Designing a minibinder for an archaeal DCD domain-containing protein

How can a small protein cover oily side chains without stranding the polar groups beside them? That is the problem posed by this site on the DCD domain-containing protein of a Candidatus Bathyarchaeota archaeon. Burying hydrophobic surface is generally favorable, but a polar group that loses its water needs a new partner.

The target sequence: MSDSIELKRGFLFACTNKTEKECFERLLFGAERTYGPVVIRIRKGDLLFLNNLSTDVLIGIFQATSNGKYNIKPDAWNGKYPYQVNVEVLGKTMVLENARKILKKIGMGRYTILSGKKLIKLLDYFMPNNLIFNITQNLNELEPFHTILAEREKYRKNKYVEPIYEVPPIEATTFWDFP

The starting minibinder, 63 residues long: SKLKDDDKIGVDAFDKDGNFLGSVVITAEEIREGKAPKHAEKNMKDPKVQLAVIIVLLIILNQ

Here is the predicted structure of the unmutated complex.
Amino acid sequence: MSDSIELKRGFLFACTNKTEKECFERLLFGAERTYGPVVIRIRKGDLLFLNNLSTDVLIGIFQATSNGKYNIKPDAWNGKYPYQVNVEVLGKTMVLENARKILKKIGMGRYTILSGKKLIKLLDYFMPNNLIFNITQNLNELEPFHTILAEREKYRKNKYVEPIYEVPPIEATTFWDFP
Amino acid sequence: SKLKDDDKIGVDAFDKDGNFLGSVVITAEEIREGKAPKHAEKNMKDPKVQLAVIIVLLIILNQ
Repeated sequence: MSDSIELKRGFLFACTNKTEKECFERLLFGAERTYGPVVIRIRKGDLLFLNNLSTDVLIGIFQATSNGKYNIKPDAWNGKYPYQVNVEVLGKTMVLENARKILKKIGMGRYTILSGKKLIKLLDYFMPNNLIFNITQNLNELEPFHTILAEREKYRKNKYVEPIYEVPPIEATTFWDFP
Repeated sequence: SKLKDDDKIGVDAFDKDGNFLGSVVITAEEIREGKAPKHAEKNMKDPKVQLAVIIVLLIILNQ
């Protein structure tokens, strides 16, 4: 019996220097009718990425705050891109240069649905370089989290500490909204 | 890597000098369902660190 975790889906939108500003001003991504069938499949919580074709950059990571649908904001882009989704940025906006090269390496087309290995490869491109992580999997919690943190602060003077978990829950609003 | 729904994943984040930036503990089920983490350390307010931790969790859970 195996438990597996399915990665969320990702969607890649395109923009140009003429259309990018409204994306950020309205927190909205949009596409023309040809891509409507893909956009309507977007669900709240799906990951989103933006390719500015004018500058050849890949902007991310965003999350859908609505389902994809027709005419969320009918006046956006003078009605030219009516298949739309509301978005928010996850954490901080990151900009990757050489988007065409990246997309070729991971085998992506425009307005495609990403899952599995392709999505993981794209996420890896967005990983900040100057961070170090200590990761512990398959934990059984035996102690409160505040006790574990106090011991880890002690051991962090030695730089690397095996963490011991866990804590009572702290109420939070969303998965992506860290206190 | 094979994870059960109730398995817990802990992530501690540090800068390049070894300073602690924050910590989160979450179950595999909570990440898959997009639920809020049950615990996060006070230093997890930096959006770049939050993004990096989210990316780490997504990658680990799908390898």

Every structure and outcome here reflects how a prediction model sees the interface, and none is a laboratory measurement. Each variant adds mutations to the template, meaning the best design so far, and is compared with it. Mutations are always in the binder.

Q: The starting design has no reliable pose, so no contacts can be assigned to its G10, in the first strand, or A52, in the third helix. Would you expect G10N+A52V to destabilize the complex?

A: Yes, the complex is likely destabilized. The variant also lacks a trustworthy placement, so contacts cannot explain the result. The starting design remains the template.

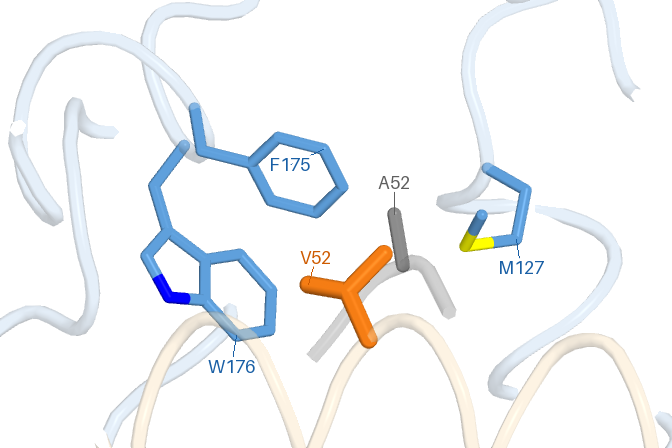
Binder A52V, overlaid in the new pose, with the old side chain gray, the new one orange, and target M127, F175 and W176 blue. Each close-up shows one of several predicted models, with close polar atoms joined by dashes; the text follows the consensus of the predictions, so the two can differ.

Q: Binder D6 and F20 lie in loops and, like G10, have no assignable partners. What's the binding outcome of D6N+G10A+F20Y?

A: A predicted improvement, and this variant becomes the template. A defined pose emerges, with binder A10 hydrogen-bonded to target T136, backbone to backbone. Binder Y20 rests against target R152, Y155 and R156, while N6 finds no lasting partner. Alanine is less flexible than glycine and may steady the strand for pairing, though no mutation can be credited alone.

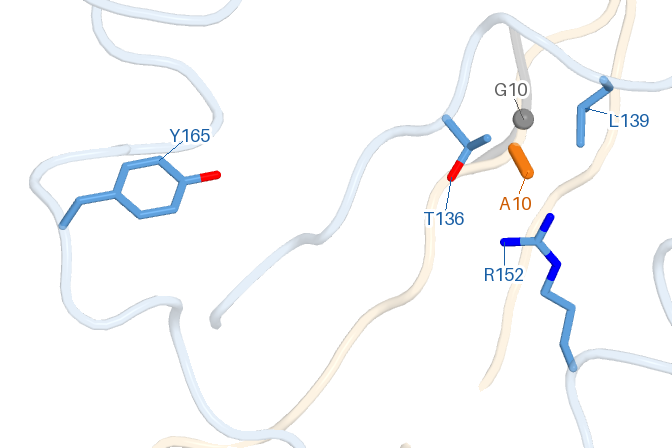
Binder G10A with target T136, L139, R152 and Y165.

Q: Binder loop residue L3 contacts target Q137, second-helix N43 meets target L149, and third-helix V56 lies against target F133 and I135. How's binding affected by L3E+N43R+V56I?

A: It isn't, really, in the prediction, and the template stays. Binder I56 keeps the valine's partners and adds target M127 and V167. However, E3 only grazes target E141, and R43 brings positive charge near target R156. Extra packing and repulsion may cancel.

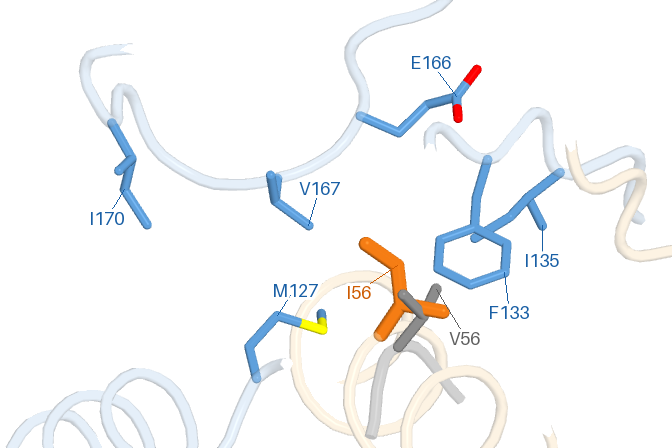
Binder V56I with target M127, F133, I135 and V167.

Q: Binder loop residue G18 brushes target K159 and Y160, and first-helix E33 just reaches target Q63. Would G18Y+E33R make the binder better?

A: Probably not; predicted binding looks unchanged, and neither mutation is kept. Binder Y18 settles against target I132 and Y160, while R33 skims target I5 and E6. Contacts appear elsewhere too, but binder D12 stops packing against target N134. More contact need not mean a better design.

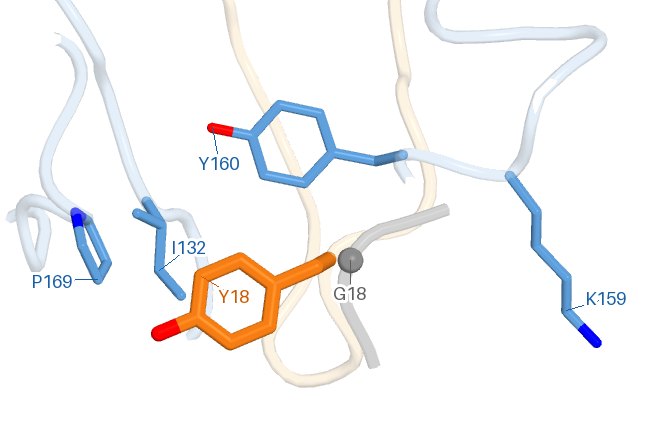
Binder G18Y with target I132, K159, Y160 and P169.

Q: Binder P37, in the second helix, has no consistent partner, and third-helix L51 touches target M94. Suppose someone swaps in P37Q+L51Y. Would that be an upgrade for binding?

A: Yes, a large predicted upgrade, and this becomes the template. Binder Q37 hydrogen-bonds to the backbone of target G91, and Y51 spreads across target K92, M94, F126 and P128. Glutamine offers hydrogen-bond donors that proline lacks and usually suits a helix better, while tyrosine covers more surface. This variant cannot separate those possible benefits.

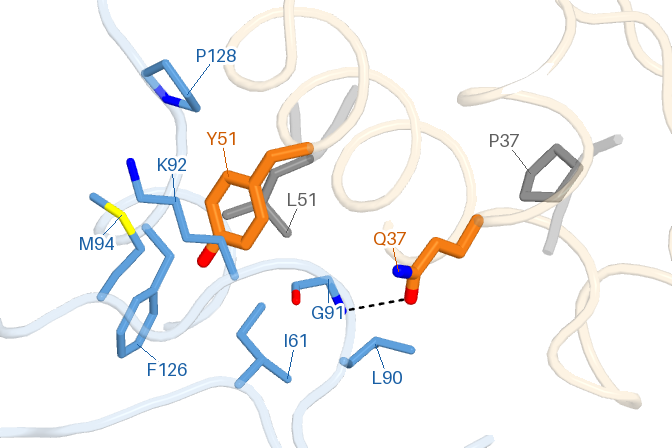
Binder P37Q+L51Y with target G91, K92, M94, F126 and P128.

Q: Binder Y20 now leans on target Y155 and R156, and second-strand S23 on target R152. What happens to binding in the Y20L+S23Q variant?

A: It is predicted to go down sharply. Neither new residue holds on to the target, and the pose moves. An aromatic ring may suit this tyrosine and arginine surface better than leucine does, but the longer side chain at position 23 could also be responsible. The template stays.

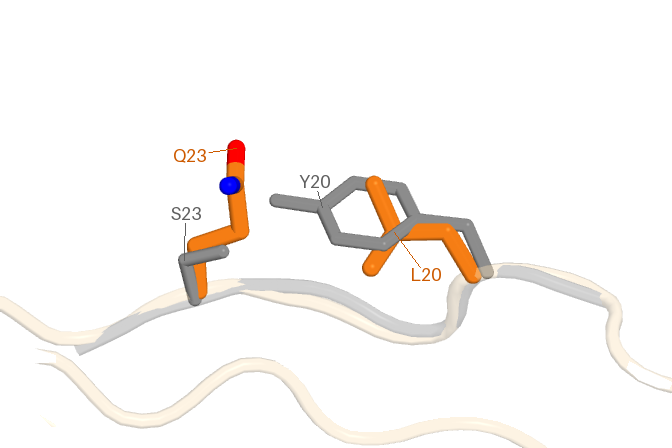
Binder Y20L+S23Q, overlaid in the new pose, with no target residue near enough to draw.

Q: Binder G18 grazes target K159, and N62, late in the third helix, lightly touches target L7, K8, G116, L119 and I120. Would you expect G18Q+N62E to destabilize the complex?

A: Yes, the complex is likely much less stable, so the template holds. Binder Q18 makes only glancing contacts, and E62 presses against target G116 and I120. Removing water from a carboxylate beside nonpolar groups is costly, which may account for some of the loss.

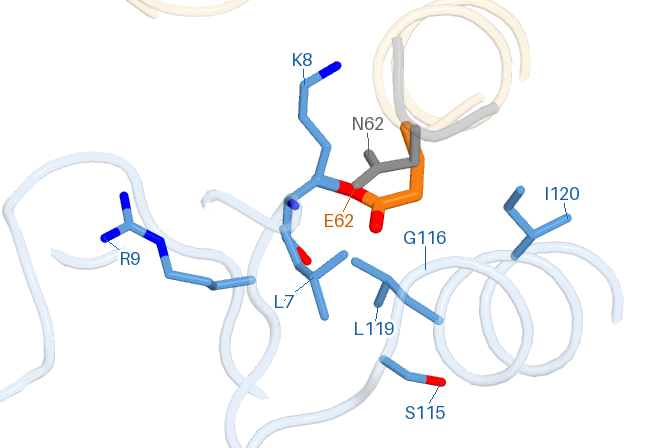
Binder N62E with target L7, K8, G116, L119 and I120.

Q: Binder I9, in the first strand, skims target I135, T136, Q137 and L139. Loop residue D17 brushes target K159, and third-helix V49 contacts target L131. What's the binding outcome of I9V+D17E+V49I?

A: A large predicted reduction, and the variant is dropped. Binder V9 reaches less of the target, E17 has no stable partner, and I49 still meets target L131. Binder K48 and V53 lose their packing against target P128 and F133, respectively, suggesting that even conservative mutations can disturb the helix's fit.

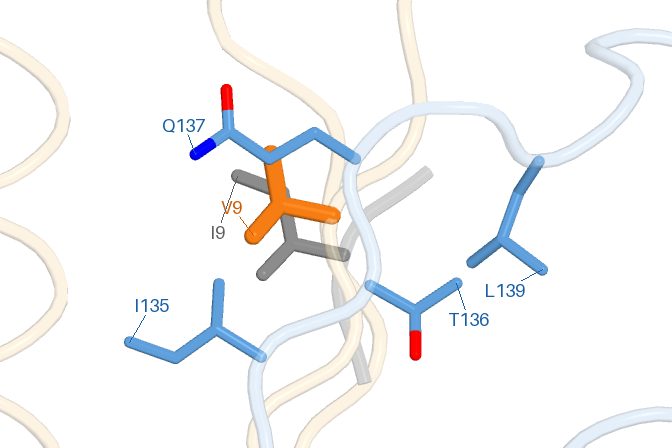
Binder I9V with target I135, T136, Q137 and L139.

Q: Binder L21, in the second strand, just reaches target L131, and third-helix K48 rests on target P128. How's binding affected by L21S+K48S?

A: Very negatively, in the prediction, so the template stands. Binder S21 has no lasting contact, and S48 only brushes target P128 and L131. Serine may be too short and polar to replace either leucine or lysine's hydrocarbon stem.

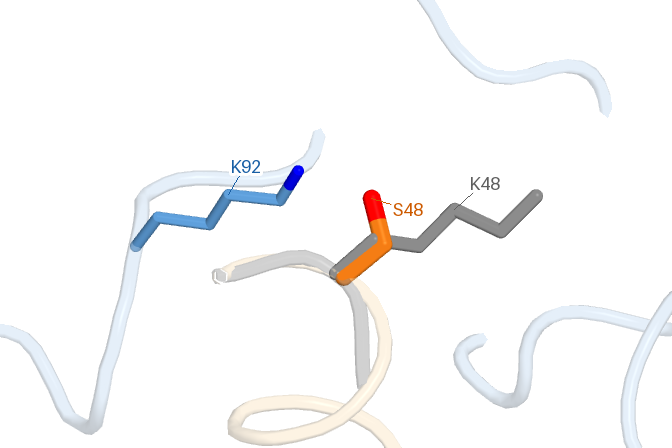
Binder K48S, overlaid in the new pose, with target K92.

Q: In the binder's third helix, V56 sits against target M127, F133 and I135, and I59 against target L123. Would V56A+I59S make the binder better?

A: Probably not; predicted binding looks far worse, and neither mutation is kept. Binder A56 retains only target F133, and S59 has no steady partner. The bond from binder Q37 to target G91 also disappears. The smaller side chains probably leave this hydrophobic patch underfilled.

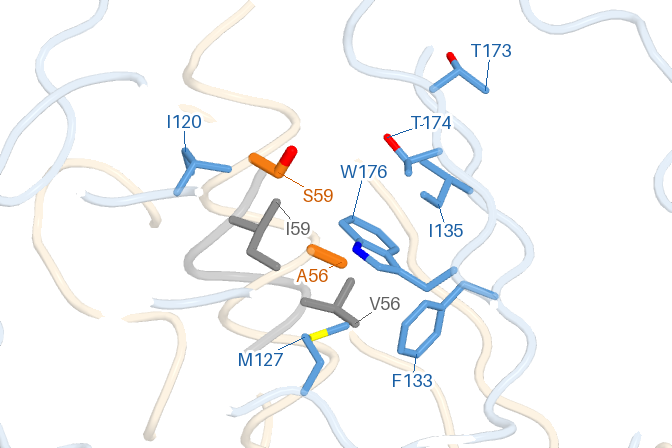
Binder V56A+I59S with target I120, M127, F133 and I135.

Q: Binder Y20 contacts target Y155 and R156, and K48 contacts target P128. Suppose someone swaps in Y20F+K48R. Would that be an upgrade for binding?

A: No, a predicted downgrade, leaving the template in place. Binder F20 has no persistent contact, and R48 only grazes target P128. A ring alone may not suffice at position 20, but the missing hydroxyl's effect cannot be separated from the arginine's.

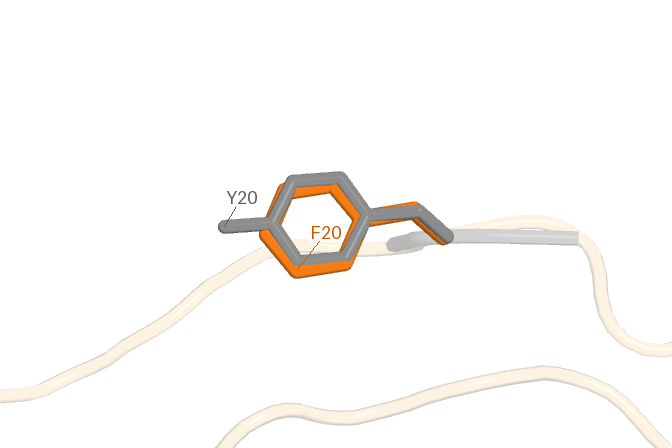
Binder Y20F, overlaid in the new pose, with no target residue near enough to draw.

Q: Binder S1, at the chain's tip, has no regular partner, while Y51 covers target K92, M94, F126 and P128. What happens to binding in the S1R+Y51L variant?

A: It is predicted to go up, and this becomes the template. Binder R1 stays unengaged, while the restored L51 nestles against target I61, M94 and P128. Binder Q37 gains packing against target L90, and binder K8 and P47 form backbone hydrogen bonds with target N138 and K92, respectively. Leucine may let its neighbors seat better, hinting that the earlier gain owes more to P37Q than to L51Y. Binder K8 also loses its contacts with target E141, so those appear dispensable.

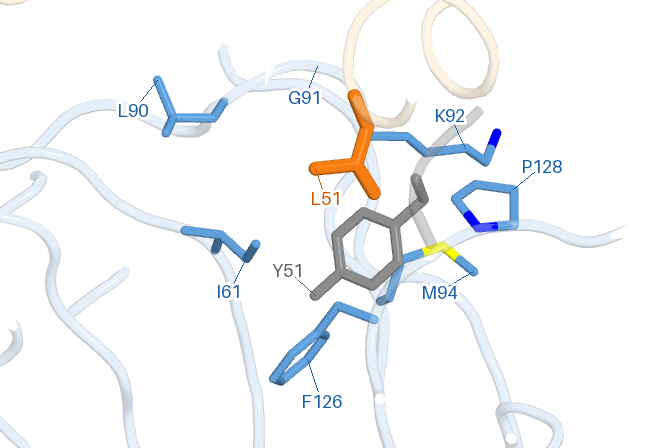
Binder Y51L with target I61, K92, M94, F126 and P128.

Q: Binder V56 lies against target F133 and I135, and L61, farther along the same helix, meets target L7. Would you expect V56Y+L61F to destabilize the complex?

A: Yes, the complex is likely strongly destabilized, and the template stays. Binder Y56 keeps the same partners, while F61 meets target I5 instead. Binder P47 loses its bond to target K92, and L51 its packing against target P128. The bulky rings may lever the helix out of its best fit.

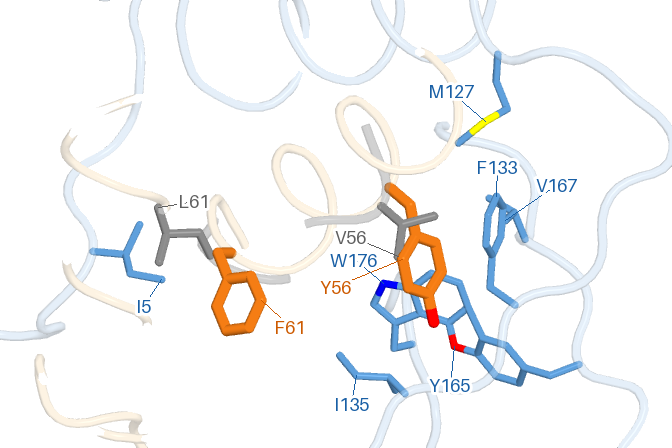
Binder V56Y+L61F, overlaid in the new pose, with target I5, M127, F133 and I135.

Q: Binder L3 brushes target Q137, first-helix R32 makes a backbone hydrogen bond to target K8, and third-helix V53 touches target F133. What's the binding outcome of L3F+R32Y+V53M?

A: A large predicted reduction, so none is kept. Binder F3 lies against target Q137, Y32 against target I5 and E6, and M53 against target F133. The hydrogen bonds to target K8 and K92 vanish, and the added packing apparently fails to compensate.

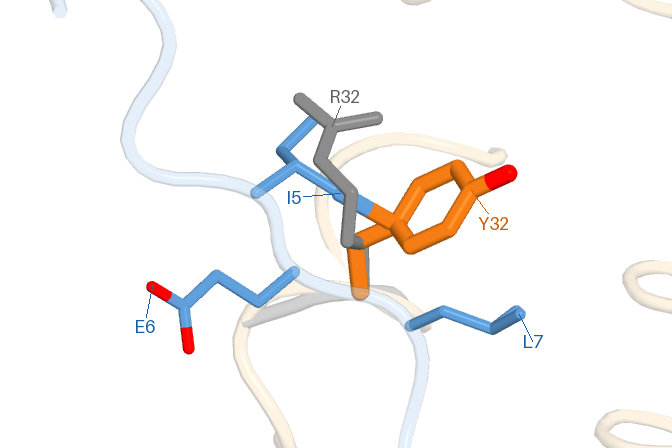
Binder R32Y, overlaid in the new pose, with target I5, E6 and L7.

Q: Binder F14, in the first strand, rests on target I132 and pairs with its backbone. Binder Q37 contacts target L90 and bonds to target G91. How's binding affected by F14Q+Q37T?

A: Very negatively, as modelled, and the template holds. Binder Q14 preserves both interactions, but T37 only skims target V89, L90 and G91. Hydrogen bonds to target N134 and K92 are lost too. Threonine is probably too short to replace glutamine, although losing the ring at position 14 may also matter.

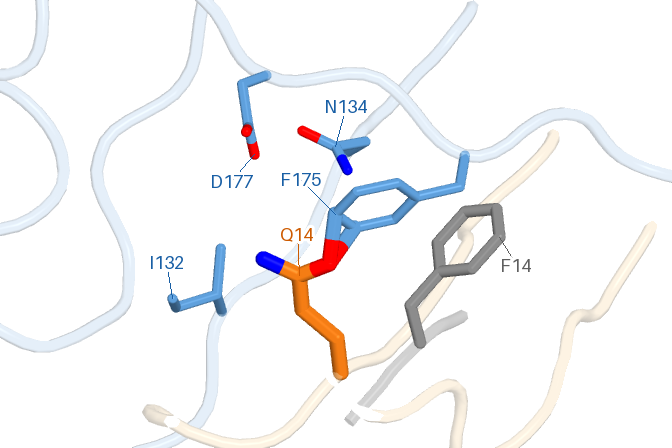
Binder F14Q with target I132, N134, F175 and D177.

Q: Binder loop residue K16 and third-helix P47 contact target N130 and K92, respectively, through both packing and backbone hydrogen bonds. Binder A52 sits against target P128 and F133. Would K16V+P47D+A52I make the binder better?

A: Probably not; predicted binding looks far worse, and the variant is dropped. Binder V16 still touches target N130, D47 forms a salt bridge with target K92, and I52 meets target M127, L131 and F133. Yet the pose shifts, and both backbone bonds disappear, along with the bond to target G91. Isoleucine may crowd a space that suits alanine.

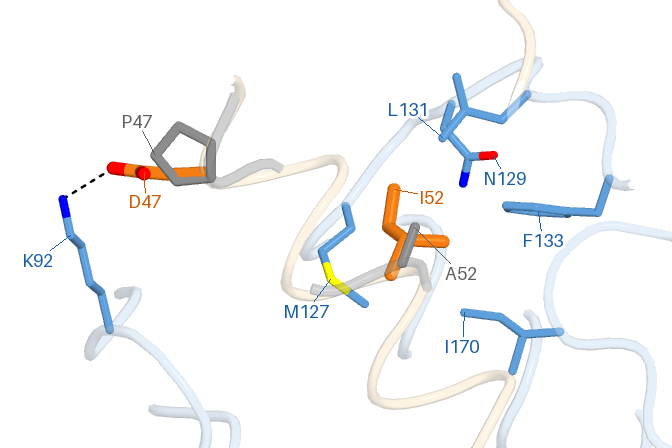
Binder P47D+A52I, overlaid in the new pose, with target K92, M127, L131 and F133.

The best design carries S1R+D6N+G10A+F20Y+P37Q. It has a confidently modelled interface and is predicted to be far better than the start.

Its sequence: RKLKDNDKIAVDAFDKDGNYLGSVVITAEEIREGKAQKHAEKNMKDPKVQLAVIIVLLIILNQ

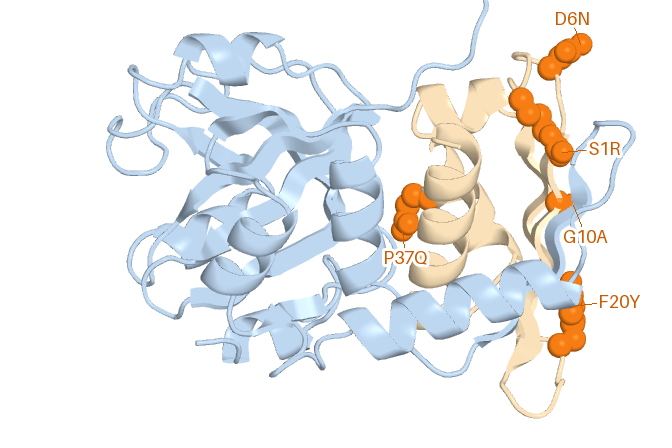
The whole final complex, with the target pale blue, the binder pale orange, and side chains that differ from the start as orange spheres.

The predictions favor a binder that pairs backbones with the target: binder positions 8, 10, 12, 14 and 16 bond to target N138, T136, N134, I132 and N130. Alongside, the third helix lays aliphatic side chains over target I61, M94, I120, L123, F133 and I135. That face favors leucine at 51, alanine at 52, valine at 53, valine or perhaps isoleucine at 56, and isoleucine at 59, supported by the untested binder residues I55, L58 and I60.

Around this core, the predictions favor glutamine at 37 to reach target G91, with proline at 47, lysine at 48, arginine at 32 and neutral asparagine at 62. Tyrosine at 20 seems worth keeping, although it is not among the final interface contacts. Because the mutations come in groups, each preference is an inference. Together they advise against shrinking the helix's hydrophobic side chains, crowding that face with rings, placing charge against target I120, or trading hydrogen bonds to the target's backbone for extra side-chain contact.